# Changing a minibinder against a Streptomyces STAS domain-containing protein

Target, a STAS domain-containing protein from Streptomyces: MDATQPIVVRIAGNVTPADVPRLCDELCAQLMDTDATEAICDVGELGRPDLAAVNAVARLQLTARRMGCRILLRNAAPELRALLDLAGLGEAARPIAPARAGPGAGRDPSPD

Starting minibinder, 64 residues: PPEEERELEAKIEFIEGLIEVVENSGNRSEARREFKKFFRSAKSLSEETKERIKRIINYAMARA

Predicted structure:
Amino acid sequence: MDATQPIVVRIAGNVTPADVPRLCDELCAQLMDTDATEAICDVGELGRPDLAAVNAVARLQLTARRMGCRILLRNAAPELRALLDLAGLGEAARPIAPARAGPGAGRDPSPD
Amino acid sequence: PPEEERELEAKIEFIEGLIEVVENSGNRSEARREFKKFFRSAKSLSEETKERIKRIINYAMARA
């Protein structure tokens, strides 16, 4: 795992639906040059966690899956994670570093 | 996996429909009417899912 790093696509500012094709093309171009099976979607500079941001993440995930790759989120704000969970995209909301396992982090798949 | 991809695509279309309602509605009453129509076409939504969608819509409408 530590031998190579996944490709990074960054979403910054206030994303619109019009930005989504560009982001997906950027991801496709980077994936075509590698055998990567994971790509990072970095949302640390995302301006507002809204439906357009969720849409962008979901479209990137679809694009990656079509190329045999999966999306991992980095730096997702709690509100964005909540929106992704509601939309049923919780796997795409998983951070590269373990999310803090707190009472408000949603369902914990381990203990019960 | 084709089943997982199809499920993801359906979720994306649902999200994009919600975005159109939020962006094209001039007031909360119009948005609520469009969302009721949208929910009717999505037959299998649970009560929990409907409540979560209402929270997202309210969040987006309050921010606008």
């Amino acid at each position: 795992m530590d031998a190579t790093q996944p490709i990074v696509v960054r979403i910054a500012g206030n994303v619109t639906p019009a930005d989504v094709p560009r982001l997906c093309d950027e991801l496709c171009a980077q994936l075509m040059d590698t055998d990567a099976t994971e790509a990072i979607c970095d949302v640390g500079e995302l301006g507002r966690p809204d439906l357009a941001a969720v849409n962008a993440v979901a479209r990137l995930q679809l694009t990656a899956r079509r190329m045999g790759c999966r999306i991992l989120l980095r730096n997702a704000a709690p509100e964005l994670r909540a929106l992704l969970d509601l939309a049923g995209l919780g796997e795409a909301a998983r951070p590269i570093a373990p999310a803090r396992a707190g009472p408000g982090a949603g369902r914990d798949p381990s203990p019960d | 996996p084709p089943e997982e991809e199809r499920e993801l695509e359906a979720k994306i279309e649902f999200i994009e429909g919600l975005i159109e309602v939020v962006e094209n509605s001039g007031n909360r009453s119009e948005a609520r009417r469009e969302f009721k129509k949208f929910f009717r076409s999505a037959k299998s939504l649970s009560e929990e899912t409907k409540e979560r969608i209402k929270r997202i819509i309210n969040y987006a409408m309050a921010r606008a």

The site was mostly helical. Binder helix 1 lay along target N55, A58, R59 and L62 and reached target R65 and R66, while binder helix 3 faced target L51, L83 and L86. Every structure and effect described here was computed, not measured.

Each trial started from the best design so far, the parent sequence, and changes were carried forward only where stated. Residues belong to the binder unless marked as the target's.

## Trial 1

The changes were E to Y at position 16 and I to M at position 56. E16 had hydrogen-bonded to target N55 and formed a salt bridge with target R59, while I56 had rested on target L51, L83 and L86. Relative to the parent sequence, the pair was predicted to disfavor complex formation. No reliable pose emerged. Tyrosine cannot replace a negative charge, though the methionine may also have contributed.

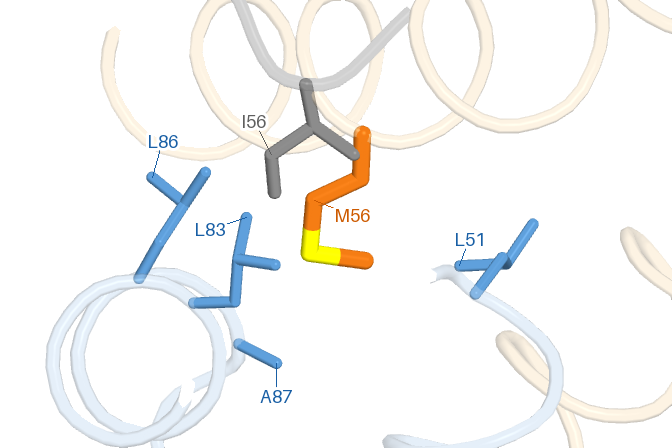
I to M at position 56 near target L51, L83 and L86, with the old side chain gray, the new one orange and target residues blue. Here and below, any dashes link polar atoms that lie close in one sampled model; the description keeps to bonds found in a majority of the models.

## Trial 2

Next came L to H at position 8 and R to V at position 52. L8 had touched target Q61 and L62, and R52 target L86. According to the prediction, the binder was about as good at holding the target as before. H8 hydrogen-bonded to target Q61, V52 met target A87, and R55 and Y59 picked up target L86. These gains may have offset packing lost at L8, K11 and I56.

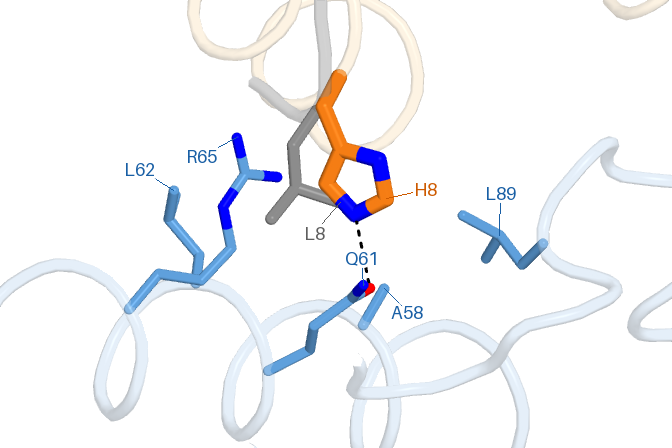
L to H at position 8 beside target Q61 and L62.

## Trial 3

This trial paired E to Q at position 4 with E to P at position 16. The glutamates had formed salt bridges with target R65 and R59, respectively. The binder ended up with far worse predicted binding and could not be placed with confidence. Both charges were gone, and proline, which lacks a backbone amide hydrogen, probably disturbed helix 1 too.

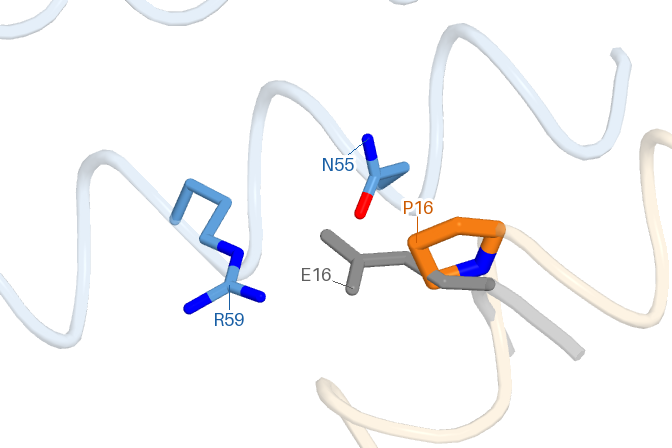
E to P at position 16 beside target N55 and R59.

## Trial 4

E to Q at position 4 was combined with V to D at position 22. E4 had paired with target R65, whereas V22 had no lasting target contact. Set beside the parent sequence, the variant was predicted to bind more weakly. Its pose was uncertain. Losing the salt bridge could have mattered, as could introducing aspartate, a poor helix former, into helix 1.

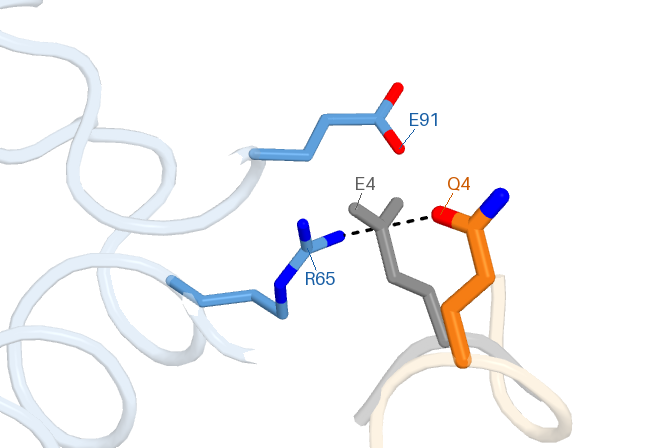
E to Q at position 4 near target R65 and E91.

## Trial 5

The changes were L to H at position 8 and I to H at position 12. L8 had lain against target Q61 and L62, and I12 against target A58, R59 and L62. With both made, the binder was expected to bind far worse. No dependable pose was found. Since H8 had been tolerated in trial 2, suspicion fell on position 12, where a polar ring replaced a hydrocarbon side chain.

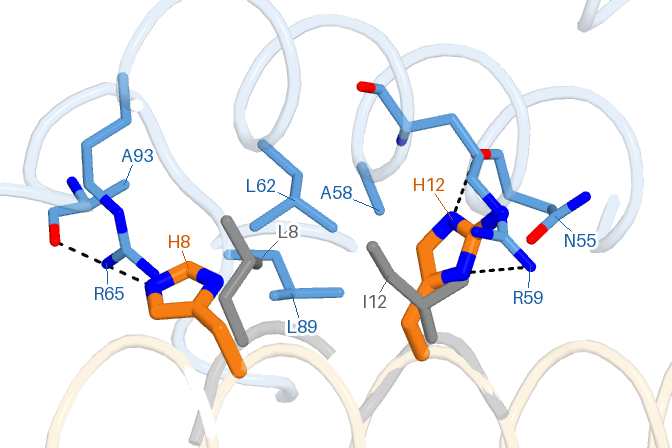
L to H at position 8 and I to H at position 12 near target A58, R59 and L62.

## Trial 6

L to Q at position 8 and I to K at position 12 replaced the same two residues around target L62. Against the parent sequence, the variant lost heavily on predicted affinity, and its placement was unresolved. Lysine would have brought a positive charge next to target R59, a likely penalty on top of the lost hydrophobic packing.

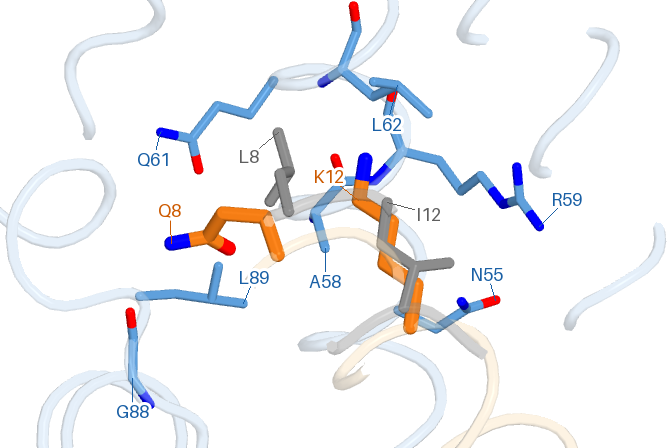
L to Q at position 8 and I to K at position 12, laid onto the earlier design's pose near target R59, Q61 and L62.

## Trial 7

Here the changes were I to M at position 19 and R to I at position 52. I19 had contacted target L51 and N55, and R52 target L86. In the prediction, complex formation seemed essentially unaffected. M19 kept the old partners and also reached target P17 and A52, while I52 stayed on target L86. Touching more of the target brought no clear benefit, perhaps because flexible methionine costs more to hold still.

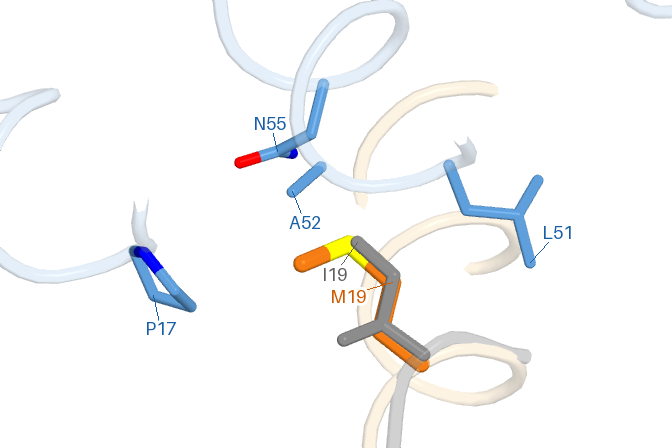
I to M at position 19 among target P17, L51, A52 and N55.

## Trial 8

This trial made K to L at position 11 and R to Q at position 63. K11 had lain against target G88 and L89, hydrogen-bonding to the glycine's backbone, and R63 had touched target R48. According to the prediction, the pair made the binder better at holding the target, and both changes were carried forward.

L11 only grazed target A87 and L89, and Q63 had no steady partner. Elsewhere, I19 traded target N55 for A52, and R52 moved from target L86 to A87 and G88. These contacts did not explain the gain, although shedding positive charge may have suited an arginine-rich site.

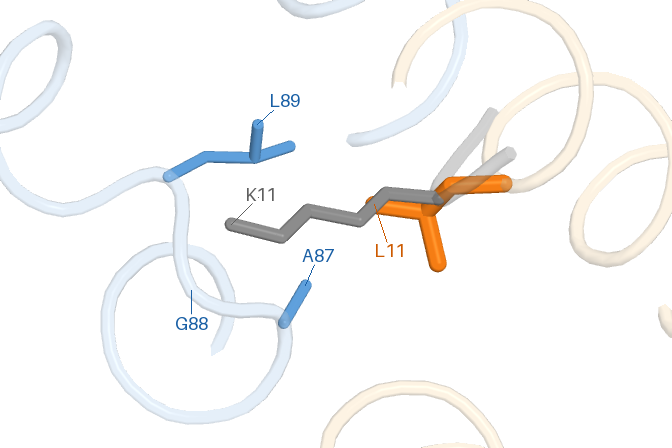
K to L at position 11 near target A87, G88 and L89.

## Trial 9

I to M at position 12 came with E to F at position 16. I12 had covered target A58, R59 and L62, and E16 had engaged target N55 and R59. The binder ended up binding far worse in the prediction, with no trustworthy pose. As in trials 1 and 3, the acid facing target R59 was removed, and methionine may also have fitted less snugly than isoleucine.

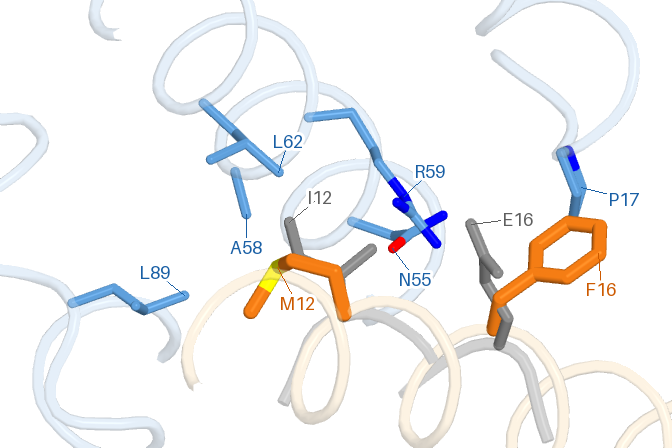
I to M at position 12 and E to F at position 16 near target N55, A58, R59 and L62.

## Trial 10

The changes were L to I at position 8 and I to K at position 12. Both old residues had touched target L62, with I12 also on target A58 and R59. Compared with the parent sequence, the variant's computed binding was far weaker. Its pose was again unresolved. Keeping position 8 hydrophobic did not rescue a design with K12, which suggested that the lysine was a problem in itself.

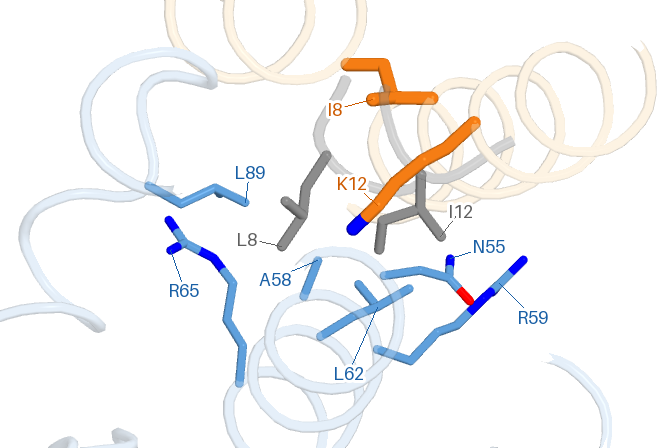
L to I at position 8 and I to K at position 12, laid onto the earlier design's pose near target A58, R59 and L62.

## Trial 11

Next were I to L at position 12 and I to F at position 15. I12 had sat on target A58, R59 and L62, while I15 had brushed target L51, V54 and N55. With these changes, the binder was expected to bind far worse. No clear arrangement emerged. Both replacements were hydrophobic, so shape was the likely issue: leucine branches differently, and phenylalanine may have been too bulky.

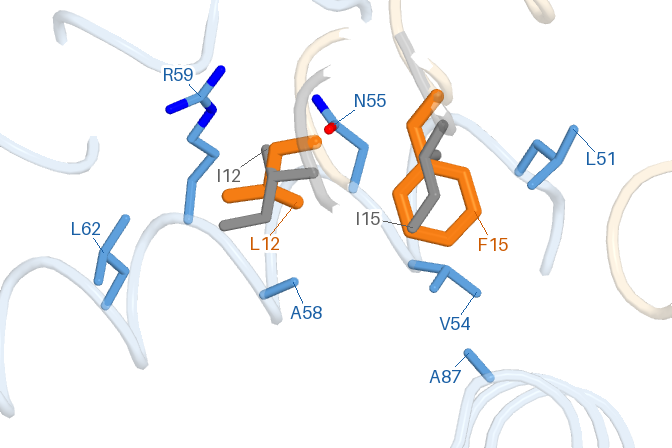
I to L at position 12 and I to F at position 15 near target V54, N55, A58 and L62.

## Trial 12

This trial combined I to L at position 19 with F to L at position 38. I19 had touched target P17, L51 and A52, while F38, in helix 2, had no persistent target contact. Against the parent sequence, the variant won on predicted affinity by a wide margin, and both changes were kept.

L19 settled against target L51, A52 and N55, L11 now rested on target L89, and L38 stayed off the interface. L19 may have fitted this patch better, or L38 may have adjusted how the binder's helices sat together. The trial could not separate the two.

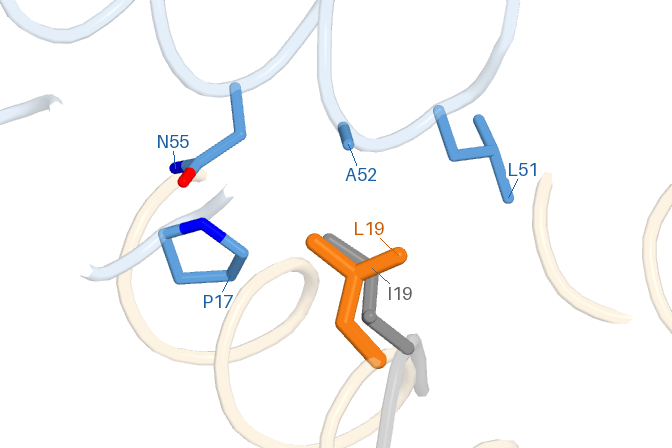
I to L at position 19 among target P17, L51, A52 and N55.

## Trial 13

L to A at position 8 accompanied E to Q at position 9. Both old residues had contacted target L62, and E9 had formed a salt bridge with target R66. Relative to the parent sequence, the pair was predicted to strongly disfavor complex formation. A8 hardly reached target L62. Q9 kept that contact but offered target R66 only a hydrogen bond, and E4 lost its salt bridge with target R65. Thinner packing and weaker charge pairing probably added up.

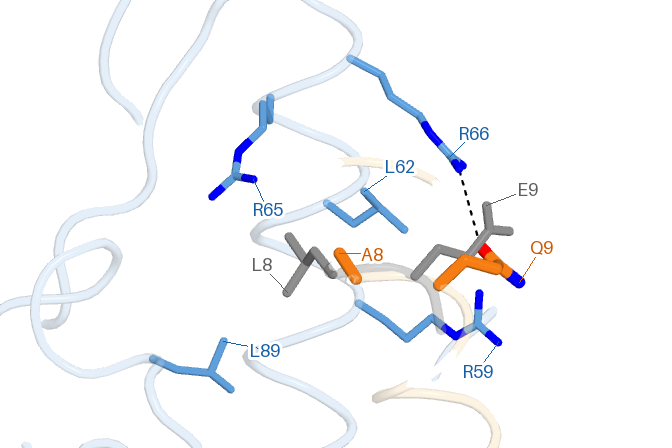
L to A at position 8 and E to Q at position 9 near target L62, R65 and R66.

## Trial 14

The changes were P to S at position 1 and R to T at position 52. P1 had skimmed target R65, and R52 had leaned on target A87 and G88. The prediction made this binder better at holding the target, so both changes joined the parent sequence. S1 remained marginal, and T52 touched only target A87. The contacts gave no clear reason, and removing R52 had brought no net gain in trials 2 and 7.

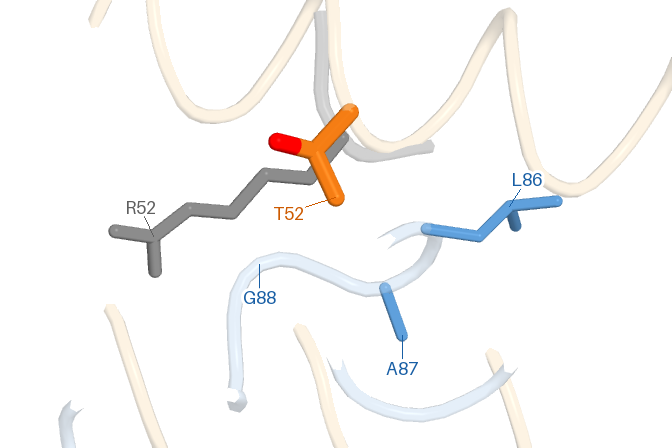
R to T at position 52 near target L86, A87 and G88.

## Trial 15

L to Q at position 18 was paired with Y to F at position 59. L18 had lightly touched target L51, and Y59, in helix 3, had covered target L51, L83 and L86. The binder ended up with far worse modelled binding and no reliable pose. Phenylalanine kept the ring, so the missing hydroxyl or a polar glutamine unsettling the binder's own packing may have been responsible.

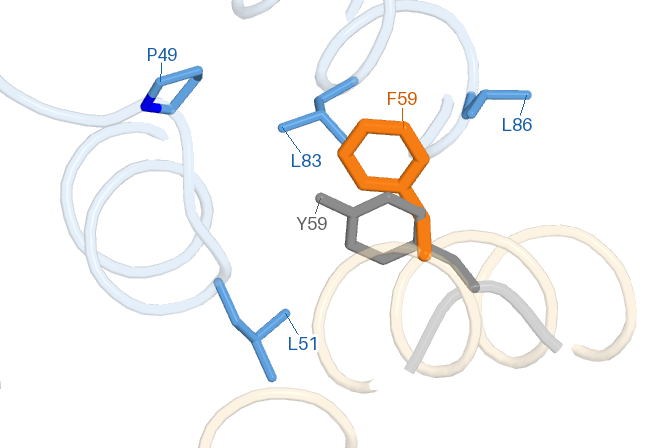
Y to F at position 59 near target P49, L51, L83 and L86.

## Trial 16

This trial made L to H at position 8 and K to R at position 50. L8 had rested on target Q61 and L62, while K50 had no steady target partner. Versus the parent sequence, the variant was predicted to bind more weakly. H8 touched target Q61 and L89 and hydrogen-bonded to target R65, but left target L62, and R50 stayed off the interface. The new bond apparently did not repay the lost packing.

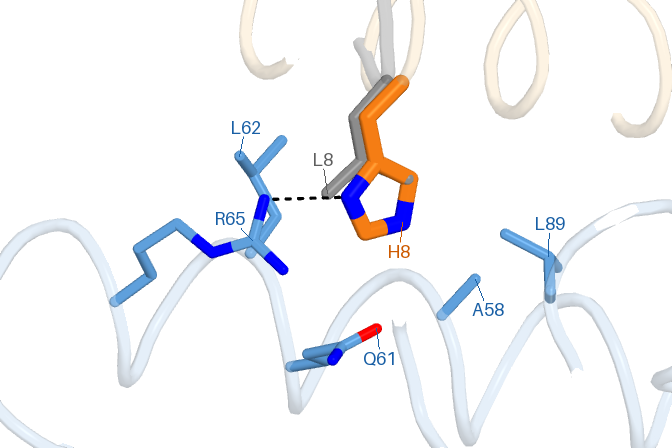
L to H at position 8 near target Q61, L62, R65 and L89.

## Trial 17

Here L to H at position 8 came with I to V at position 56. L8 had contacted target Q61 and L62, and I56 target L86 and A87. With both changes, the binder was expected to bind worse. V56 kept those partners and added target L51, whereas H8 exchanged target L62 for L89. E4 also lost its salt bridge with target R65 and E5 its packing against target R66, making helix 1 the likelier source of trouble.

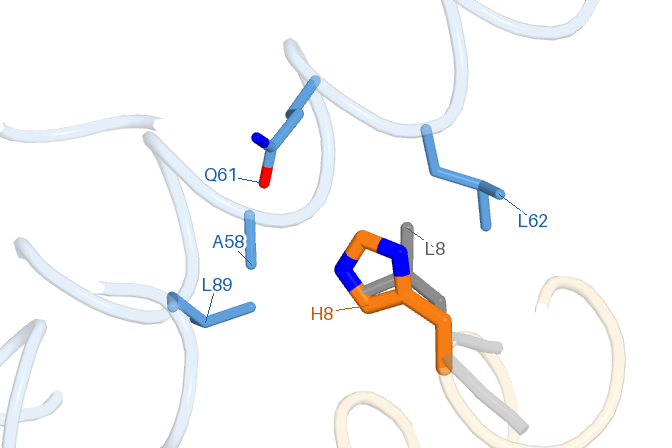
L to H at position 8 near target A58, Q61, L62 and L89.

## Trial 18

The changes were L to I at position 19 and E to K at position 23. L19 had touched target P17, L51, A52 and N55, and E23 had no regular target contact. Against the parent sequence, the variant lost on predicted affinity. I19 kept the same partners and K23 found none, though E5 stopped packing against target R66. A preference for leucine's shape would agree with trial 12, but added positive charge could also explain the result.

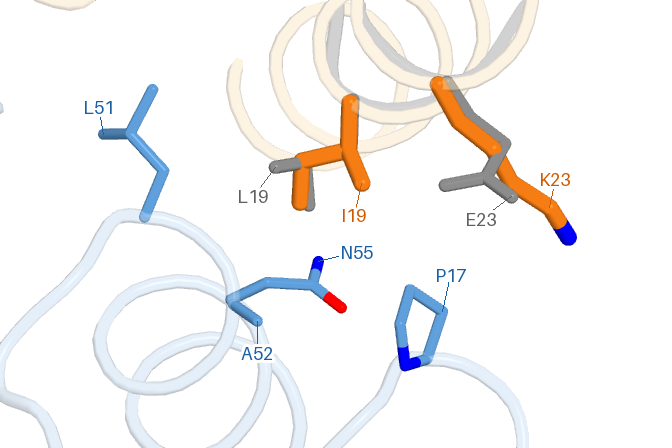
L to I at position 19 and E to K at position 23, with target P17, L51, A52 and N55.

## Trial 19

L to H at position 8 was combined with V to I at position 21. L8 had lain on target Q61 and L62, while V21 had no lasting target contact. In the prediction, the pair seemed to disfavor complex formation. H8 hydrogen-bonded to target R65 and touched target L89, E4 lost its salt bridge, and I21 stayed off the interface. Histidine again missed target L62, a loss that gains along helix 3 may have masked in trial 2.

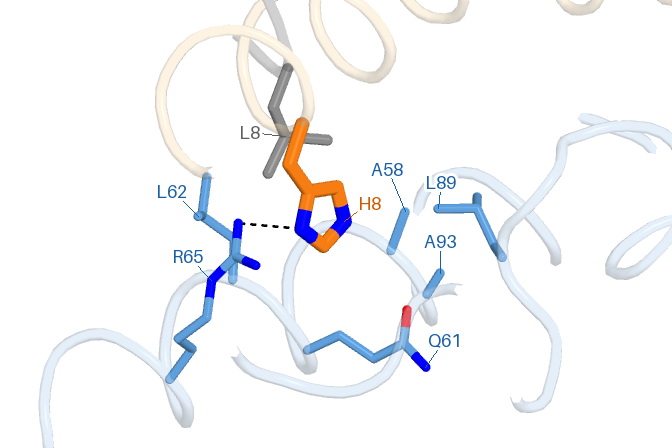
L to H at position 8 beside target L62, R65 and L89.

## What the target wants from a binder

The best design combined the changes from trials 8, 12 and 14 and was predicted to bind far better than the start, with a confidently modelled interface.

Final sequence: SPEEERELEALIEFIEGLLEVVENSGNRSEARREFKKLFRSAKSLSEETKETIKRIINYAMAQA

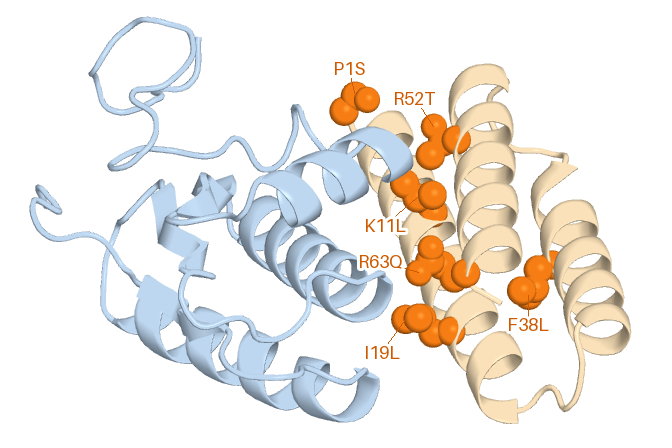
The final complex, with the target pale blue, the binder pale orange and side chains that differ from the start as orange spheres.

The predictions favored an aliphatic stripe along helix 1: L8 on target L62, I12 on target A58, R59 and L62, I15 on target N55, and L19 among target P17, L51, A52 and N55. Beside it they favored glutamates facing the target's arginines, with E4 on target R65, E5 and E9 on target R66, and E16 on target R59. On helix 3, R55, aliphatic I56 and aromatic Y59 covered the patch around target L86, while position 52 accepted several side chains and ended as threonine.

Because changes came in pairs, individual preferences remained inferences. The predictions went against every variant that replaced I12, even with another hydrophobic residue, or removed a salt-bridging glutamate. They also argued for avoiding small or polar residues at position 8 and proline within helix 1, and for caution with bulk at position 15 or changes to L18 and Y59.